# Reading a minibinder's interface with a bacterial endonuclease domain

The starting design is a helical minibinder of 82 residues that rests its third and fourth helices against a bacterial PD(D/E)XK endonuclease domain-containing protein. All structures and binding effects here are computed, not measured.

Target sequence: MFARVPYADLNSRQRENYNFHKLAARMADYGFNCIRLTDDWQGADFIAVHVDGETFLKVQLKGRLVIDRKYLGKQIYVAFLHGDEAYLYDHDAFVRHLETNGLIGDASVTWHDKGFRSWPSPPAWAITYLQDYRISA

Starting binder: QSAAEIAAEIARLIKKIIIEVYGEEDPGEDFANRHFGSLEAYENFLAFLASVYQEAHRLGLTQKQIENLLKWLARLEKKANQ

In silico complex, binder last:
């Protein structure tokens, strides 16, 4: 029997690889093959290719829920793991949701100043939004 | 089919895709300078497309599906360079 390795004991590259394998396994149930990119091409960590041969996603894999100004207009999907769940959301649609519902509040300080916000743990309102973007096992 | 024949086939597909996406029949050094900024940048993109082809083929995509994927990548690259 092999022992579990705590995620906290992994270095940053090992964590990226761990997150990718966990996410890719979930995406396979939705018909996606994931092609890892070596050079961060156009802000994507990997390309998701659907078995229909016509649906392609640029995906940025993160450790947390994020918004980032550098992804705006680039058709980036963001994926992250939280607990036993994986989420894959359209970045710009999520930003528009936050703006429309006045949820940019606390994020607006860092968003306006730094163009970036992440949440160490998704707030309850975000989990509600993300239910439709869950990649279930 | 030899490794050289496979590499040539990949190169022909990629050239066809570049011609289709950019609308220019002879994508040489002048083309590379205009659209990619240098011959090196253009050749790096061709190598990128070849690497994606190889991985997509390994994953079981059909030739038509790989062509669609490479066109999508080329259109995104063209947009990014404008």
């Amino acid at each position: 029997m092999f022992a579990r390795v705590p995620y906290a004991d992994l270095n940053s590259r090992q964590r990226e690889n761990y997150n990718f394998h966990k996410l890719a396994a979930r995406m396979a149930d939705y018909g996606f093959n994931c092609i890892r990119l070596t050079d961060d091409w156009q802000g994507a960590d990997f390309i998701a290719v659907h078995v229909d041969g016509e649906t392609f996603l640029k995906v940025q894999l993160k450790g947390r829920l994020v918004i980032d100004r550098k992804y705006l207009g680039k058709q980036i999907y963001v994926a992250f793991l939280h607990g036993d769940e994986a989420y894959l959301y359209d970045h710009d649609a999520f930003v528009r949701h936050l703006e429309t519902n006045g949820l940019i509040g606390d994020a607006s300080v860092t968003w306006h100043d730094k163009g970036f916000r992440s949440w160490p743990s998704p707030p309850a309102w975000a989990i509600t939004y993300l239910q439709d973007y869950r990649i279930s096992a | 089919q030899s490794a050289a024949e496979i590499a040539a086939e990949i190169a022909r597909l990629i050239k066809k895709i570049i011609i289709e996406v950019y609308g220019e029949e002879d994508p040489g050094e002048d083309f590379a300078n205009r659209h990619f900024g240098s011959l090196e940048a253009y050749e790096n993109f061709l190598a990128f497309l070849a690497s994606v082809y190889q991985e997509a083929h390994r994953l079981g995509l059909t030739q038509k599906q790989i062509e669609n994927l490479l066109k999508w990548l080329a259109r995104l690259e063209k947009k990014a360079n404008q």

On binder helix 3, F48 lies against the target's loop residues L37 and W41, while E55 and L59 meet target I35 on a strand. Binder L61, in the connecting loop, touches target V49. Along helix 4, Q65 and N68 hydrogen-bond to the target backbone at V51 and G53, and L69 and W72 cover a strand surface around target F56. Binder L73, L76 and E77 gather around target W41.

Each round applies one or more replacements to the baseline, the best binder so far.

## 1. L76->E

Is the L76->E variant predicted to be a stronger or weaker binder than the starting design? Stronger.

On helix 4, leucine rests against target W41 and K58 and shares a backbone hydrogen bond with Q42. Glutamate keeps the W41 and Q42 contacts and forms a salt bridge with K58. Giving that lysine a polar partner probably explains the gain, and E76 enters the baseline.

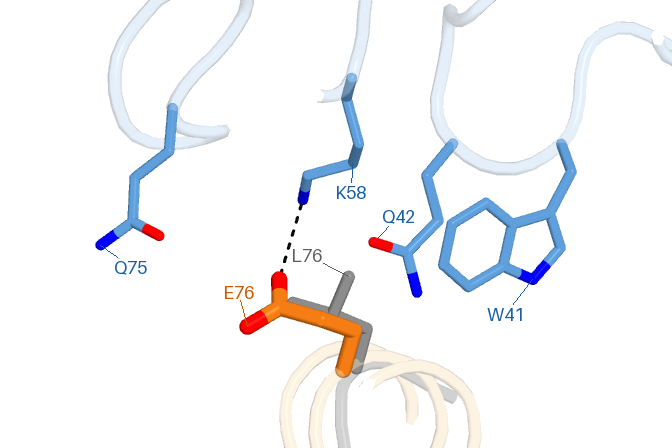
L76->E beside target W41, Q42 and K58, with the old side chain gray, the new one orange and target residues blue. Dashes in these pictures mark polar contacts in a single prediction; only those that persist from model to model count as bonds in the text.

## 2. L59->Q

What happens to predicted binding if we go with L59->Q? It improves.

This helix 3 leucine leans on target I35, whereas glutamine hydrogen-bonds to the backbone of target C34. An amide suits an exposed strand backbone, which seems to outweigh losing both the I35 contact and binder Q65's packing against target G53. Q59 is carried forward.

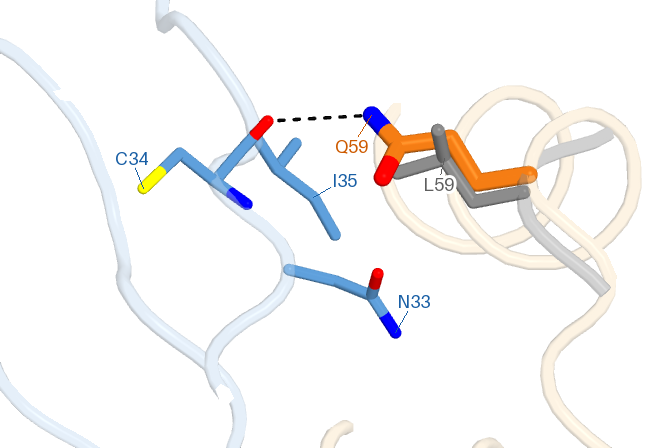
L59->Q beside target N33, C34 and I35.

## 3. E76->D

Does E76->D enhance modelled binding to the target? No, it reduces it sharply.

Aspartate, one carbon shorter, keeps the salt bridge to target K58 but loses W41 and Q42. Binder W72 also leaves W41, and new contacts from binder F45 and E77 do not compensate. Reach apparently matters more than charge alone, so E76 stays.

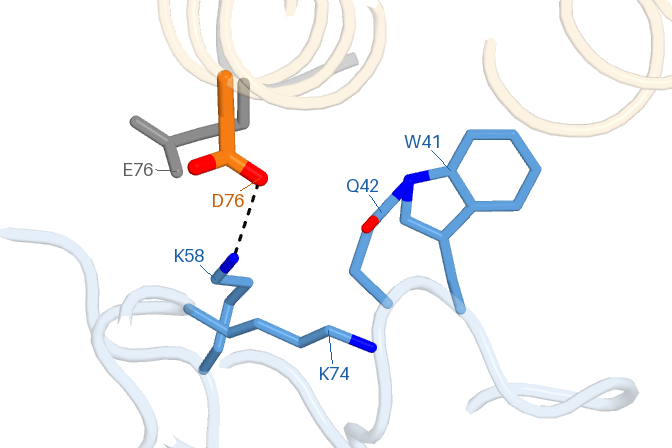
E76->D with target W41, Q42 and K58.

## 4. F48->W

Would F48->W tighten or loosen the predicted grip on the target? Loosen it.

From helix 3, either ring lies against target L37 and W41, so the contacts do not explain the decline. The larger indole may simply fit less comfortably. The baseline keeps F48.

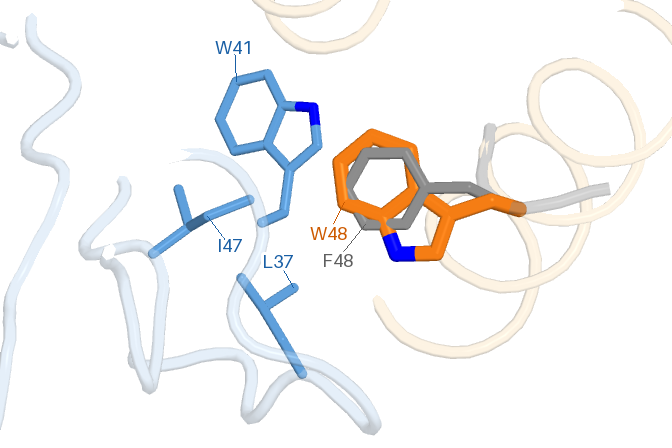
F48->W near target L37, W41 and I47.

## 5. N68->H + E76->D

If you try N68->H + E76->D, what outcome do you anticipate? A steep decline in computed binding.

On helix 4, histidine preserves asparagine's hydrogen bond to the target's G53 backbone and adds packing against E54 and F56. Aspartate again gives up target W41 and Q42. Since E76->D is very costly alone, it is the likely cause, and histidine's own effect remains unknown. Neither is kept.

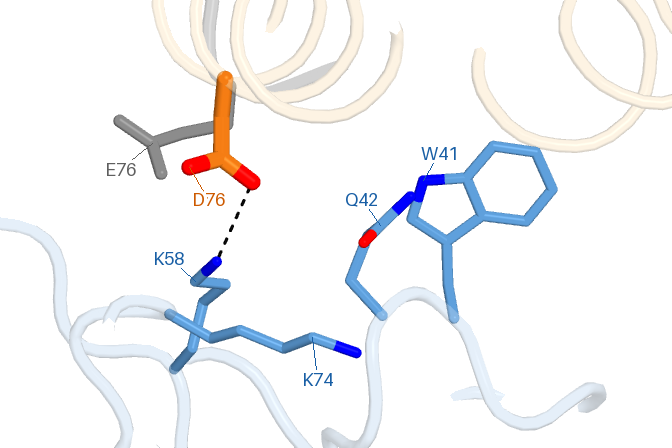
E76->D among target W41, Q42, K58 and K74.

## 6. N68->F + E77->Y

How does predicted affinity change with N68->F + E77->Y? It falls a long way.

Both helix 4 positions trade hydrogen bonds for packing. F68 touches target E54 instead of bonding to the G53 backbone, and Y77 leans on target W41 without glutamate's bond to it. Binder W72 and E76 also lose W41. Either replacement could be responsible, and both are dropped.

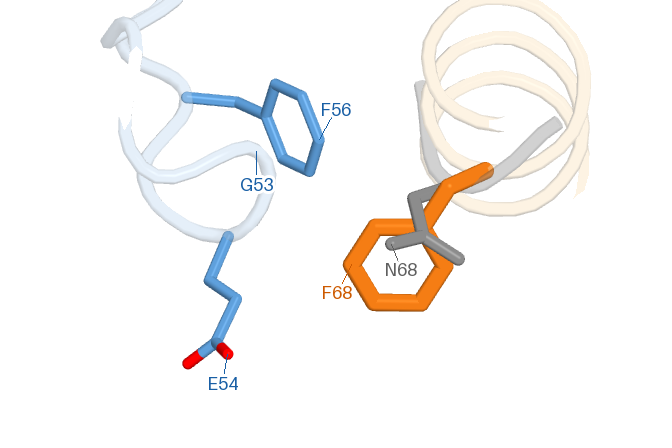
N68->F beside target G53, E54 and F56.

## 7. L73->Y

Is the L73->Y variant a stronger or weaker binder than the baseline? Much weaker, by prediction.

Leucine on helix 4 touches target W41, and tyrosine reaches I47 as well. Elsewhere, however, binder E55, Q59 and L61 lose their contacts with target I35, C34 and N33. The bulky ring may lever the binder away from that strand. The baseline is unchanged.

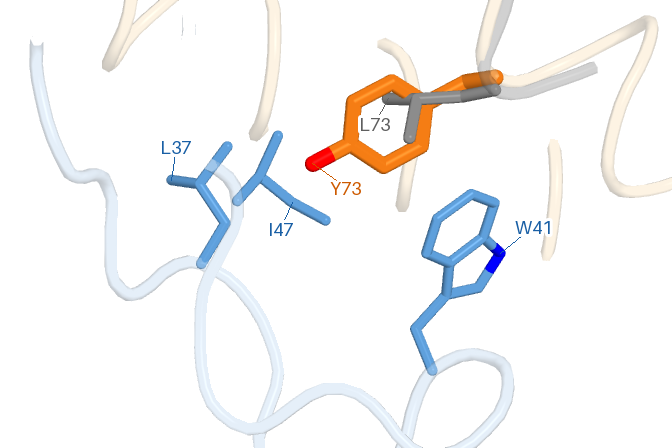
L73->Y with target L37, W41 and I47.

## 8. I6->E + E76->Q

What happens to modelled binding if we go with I6->E + E76->Q? Very little; it is roughly unchanged.

Position 6, on helix 1, has no lasting target contact with either residue. Q76 retains target W41 and Q42 and exchanges the K58 salt bridge for a hydrogen bond. This suggests that length and a polar tip count for more than negative charge. With no clear gain, the baseline stands.

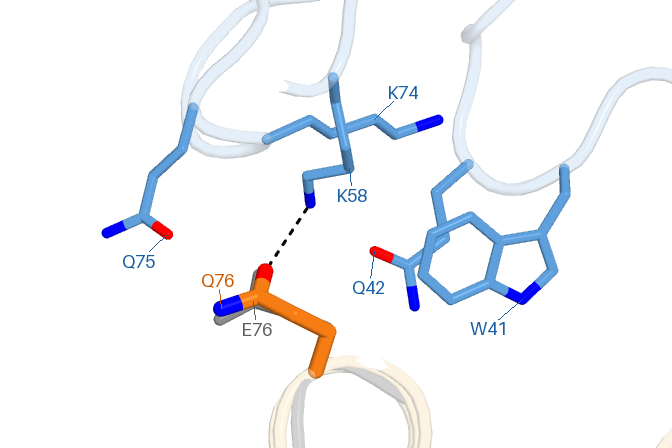
E76->Q near target W41, Q42 and K58.

## 9. L69->K + A80->K

Does L69->K + A80->K enhance predicted binding? No, it greatly reduces it.

In the baseline's helix 4, L69 covers target V49 and F56, while A80 only grazes target Q42. The variant cannot be placed reliably, so its contacts are unknown. Putting a charge on a hydrophobic patch is a plausible cause, though K80 may contribute. Both are set aside.

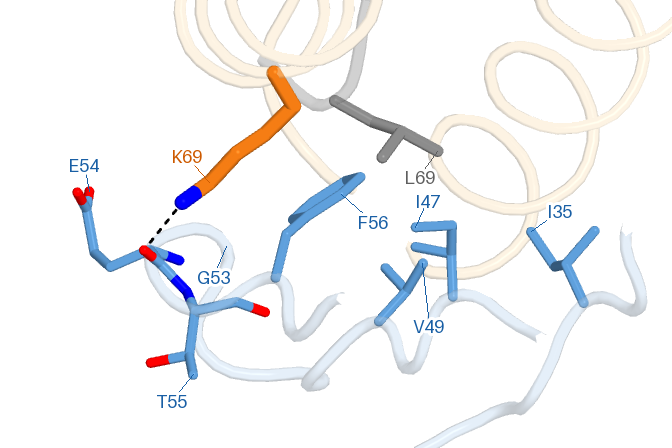
L69->K with target I35, I47, V49 and F56.

## 10. L69->E + E76->L

Would L69->E + E76->L tighten or loosen the computed grip? Loosen it, by a wide margin.

Again, no dependable binding arrangement emerges. L76 cannot form the salt bridge to target K58, and E69 brings a charge to the position that covers target V49 and F56. Because the starting design accommodates L76, suspicion falls more heavily on E69. The baseline takes neither.

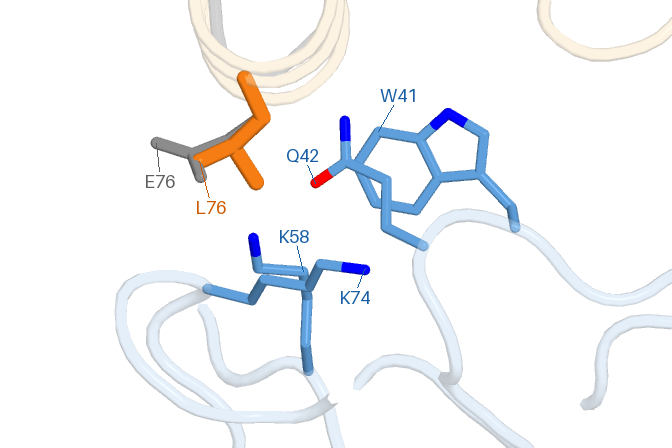
E76->L near target W41, Q42 and K58, with the variant laid onto the earlier design's pose.

## 11. I10->A + L73->I

If you try I10->A + L73->I, what would you expect? An improvement in predicted binding.

Position 10, on helix 1, makes no persistent target contact before or after. I73 keeps leucine's contact with target W41 and adds I47, without the losses that accompany tyrosine. A compact, differently branched side chain seems to fit well, although an indirect effect of A10 cannot be excluded. Both join the baseline.

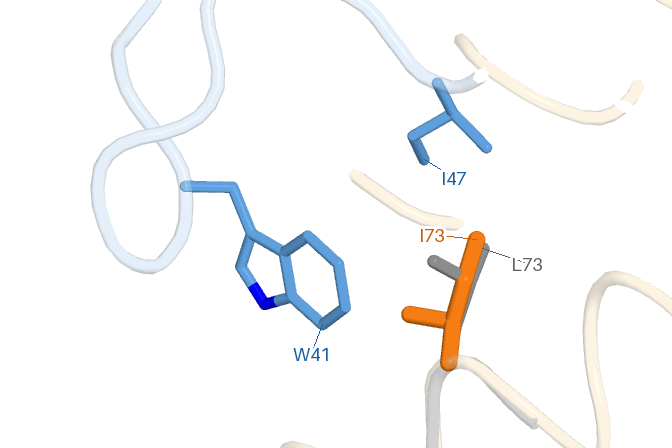
L73->I beside target W41 and I47.

## 12. Q59->I

Which way does predicted affinity move with Q59->I? It falls.

Isoleucine rests against target N33 and I35, but its side chain cannot make glutamine's hydrogen bond to the C34 backbone. As with the original leucine, hydrophobic contact appears to be worth less here than that bond. Q59 stays.

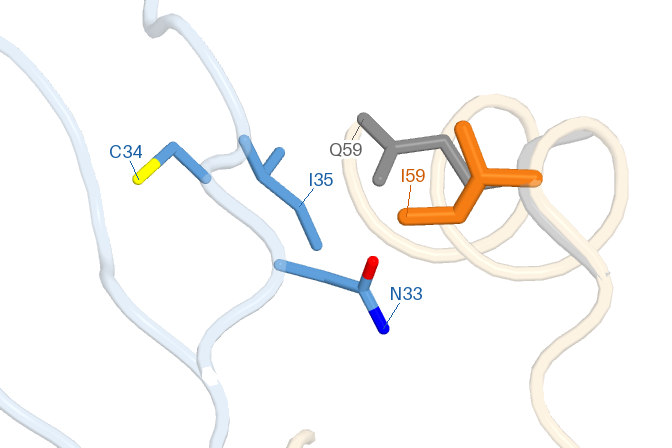
Q59->I alongside target N33, C34 and I35.

## 13. L69->T

Is the L69->T variant predicted to bind more strongly or more weakly than the baseline? Neither; it is about on par.

Threonine holds target V49 but loses F56, and binder I73 leaves target I47. Meanwhile, binder F48 gains target D39 and binder W72 gains target L57, perhaps balancing the losses. A small, uncharged residue seems tolerable, but the baseline retains L69.

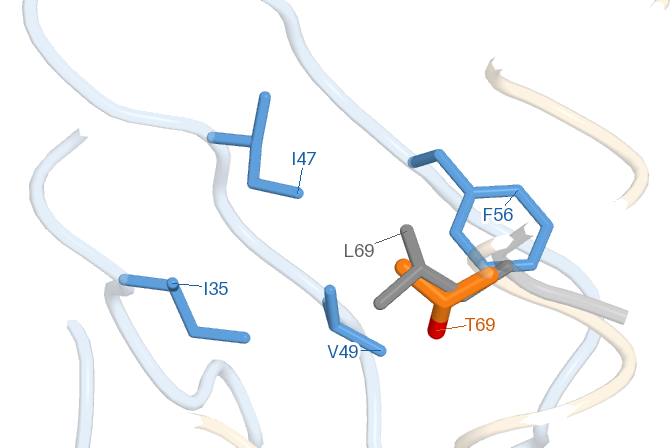
L69->T near target I47, V49 and F56.

## 14. F48->V + L69->H

What happens to computed binding with F48->V + L69->H? It gets much weaker.

Valine keeps target W41 but no longer reaches L37. Histidine adds target I47 to V49 and F56, and binder V52 picks up target I35. Lost aromatic coverage, a polar ring on a hydrophobic surface, or both could outweigh those additions. Neither replacement is adopted.

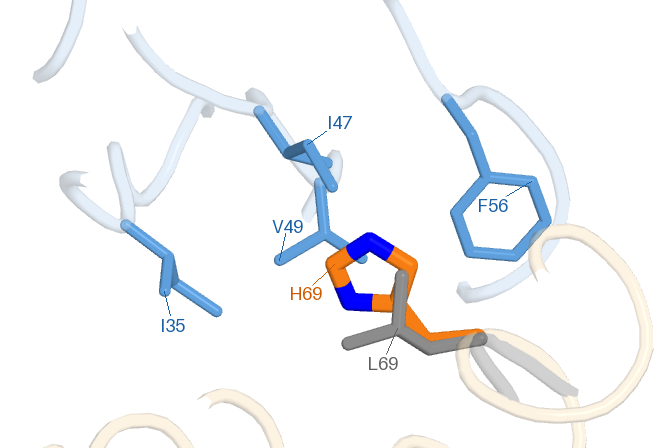
L69->H among target I35, I47, V49 and F56.

## 15. A56->L + E76->R

Does A56->L + E76->R enhance binding? No, the prediction is a large reduction.

On helix 3, leucine settles against target I35, which alanine only brushes. R76 keeps target W41 and Q42 and hydrogen-bonds to Q75, but puts a positive charge beside K58. Binder W72 loses target I47, while binder E77 gains a bond to target Q42. Repulsion in place of a salt bridge is the likeliest explanation, though L56 is not tested alone. Both are discarded.

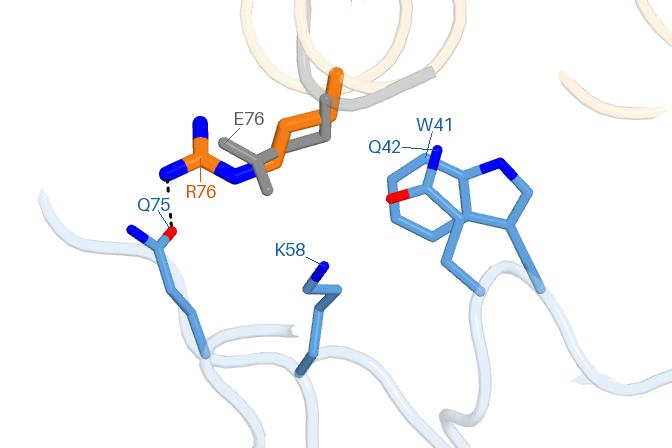
E76->R with target W41, Q42, K58 and Q75.

## 16. V52->M

Would V52->M tighten or loosen the modelled hold on the target? Loosen it.

Valine on helix 3 scarcely reaches target L37. Methionine contacts both I35 and L37, and binder N68 gains target F56. These additions do not account for the decline, though confining a long, flexible side chain may carry a cost. V52 remains.

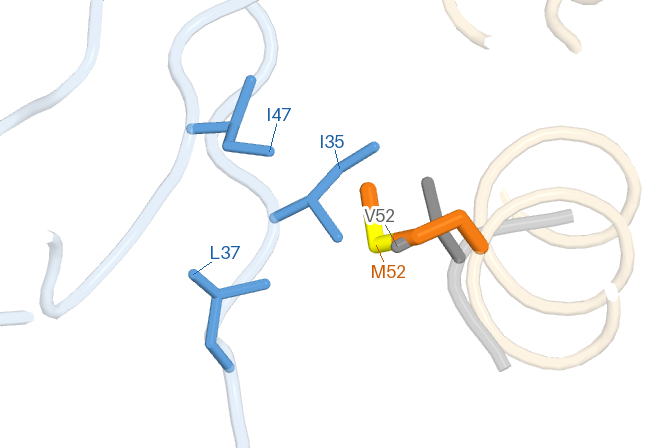
V52->M beside target I35, L37 and I47.

## 17. Q59->Y + N68->V

If you try Q59->Y + N68->V, what outcome do you anticipate? A marked decline in predicted binding.

Tyrosine keeps the hydrogen bond to target C34's backbone and lies along N33 to I35. Valine touches target F56 but forfeits the G53 bond. Binder L61 also loses target N33 and V49, and binder Q65 loses its bond to target V51. Either replacement might unsettle this region, so the baseline holds.

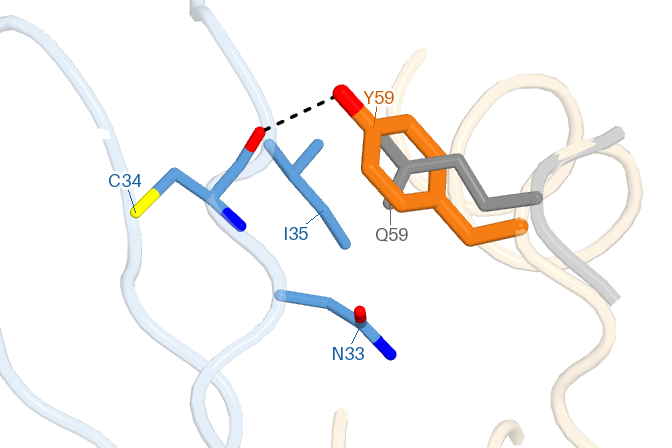
Q59->Y next to target N33, C34 and I35.

## The best design and what the target favors

The best design is the baseline from round 11, carrying I10->A + L59->Q + L73->I + L76->E. It is predicted to bind far better than the start, with a confidently modelled interface.

Final binder: QSAAEIAAEAARLIKKIIIEVYGEEDPGEDFANRHFGSLEAYENFLAFLASVYQEAHRQGLTQKQIENLLKWIAREEKKANQ

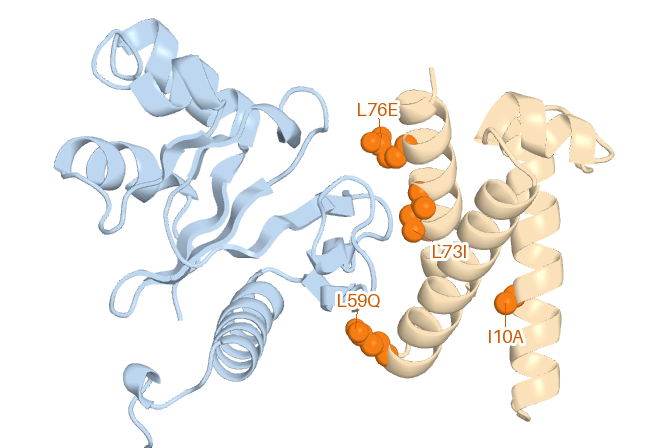
The final complex, with the target pale blue, the binder pale orange and side chains that differ from the start as orange spheres.

The predictions favor a hydrophobic center in which binder F48, L69, W72 and I73 cover target L37, W41, I47, V49 and F56. Phenylalanine does better than tryptophan at 48. Position 73 suits a compact aliphatic residue, with isoleucine's advantage seen only alongside I10->A. Position 69 accepts leucine or threonine, while variants with lysine, glutamate or histidine there fare badly, though each carries a second replacement.

Around that center, the predictions favor polar side chains of suitable reach. Binder position 76 prefers glutamate, or apparently glutamine, long enough to lie on target W41 while engaging K58, and position 59 prefers glutamine bonded to the target's C34 backbone. The hydrogen bonds from binder Q65, N68 and E77 look worth preserving, although no round isolates them. The predictions discourage aspartate and probably positive charge at binder position 76, along with extra bulk at 48, 52 and 73, even when it touches more of the target.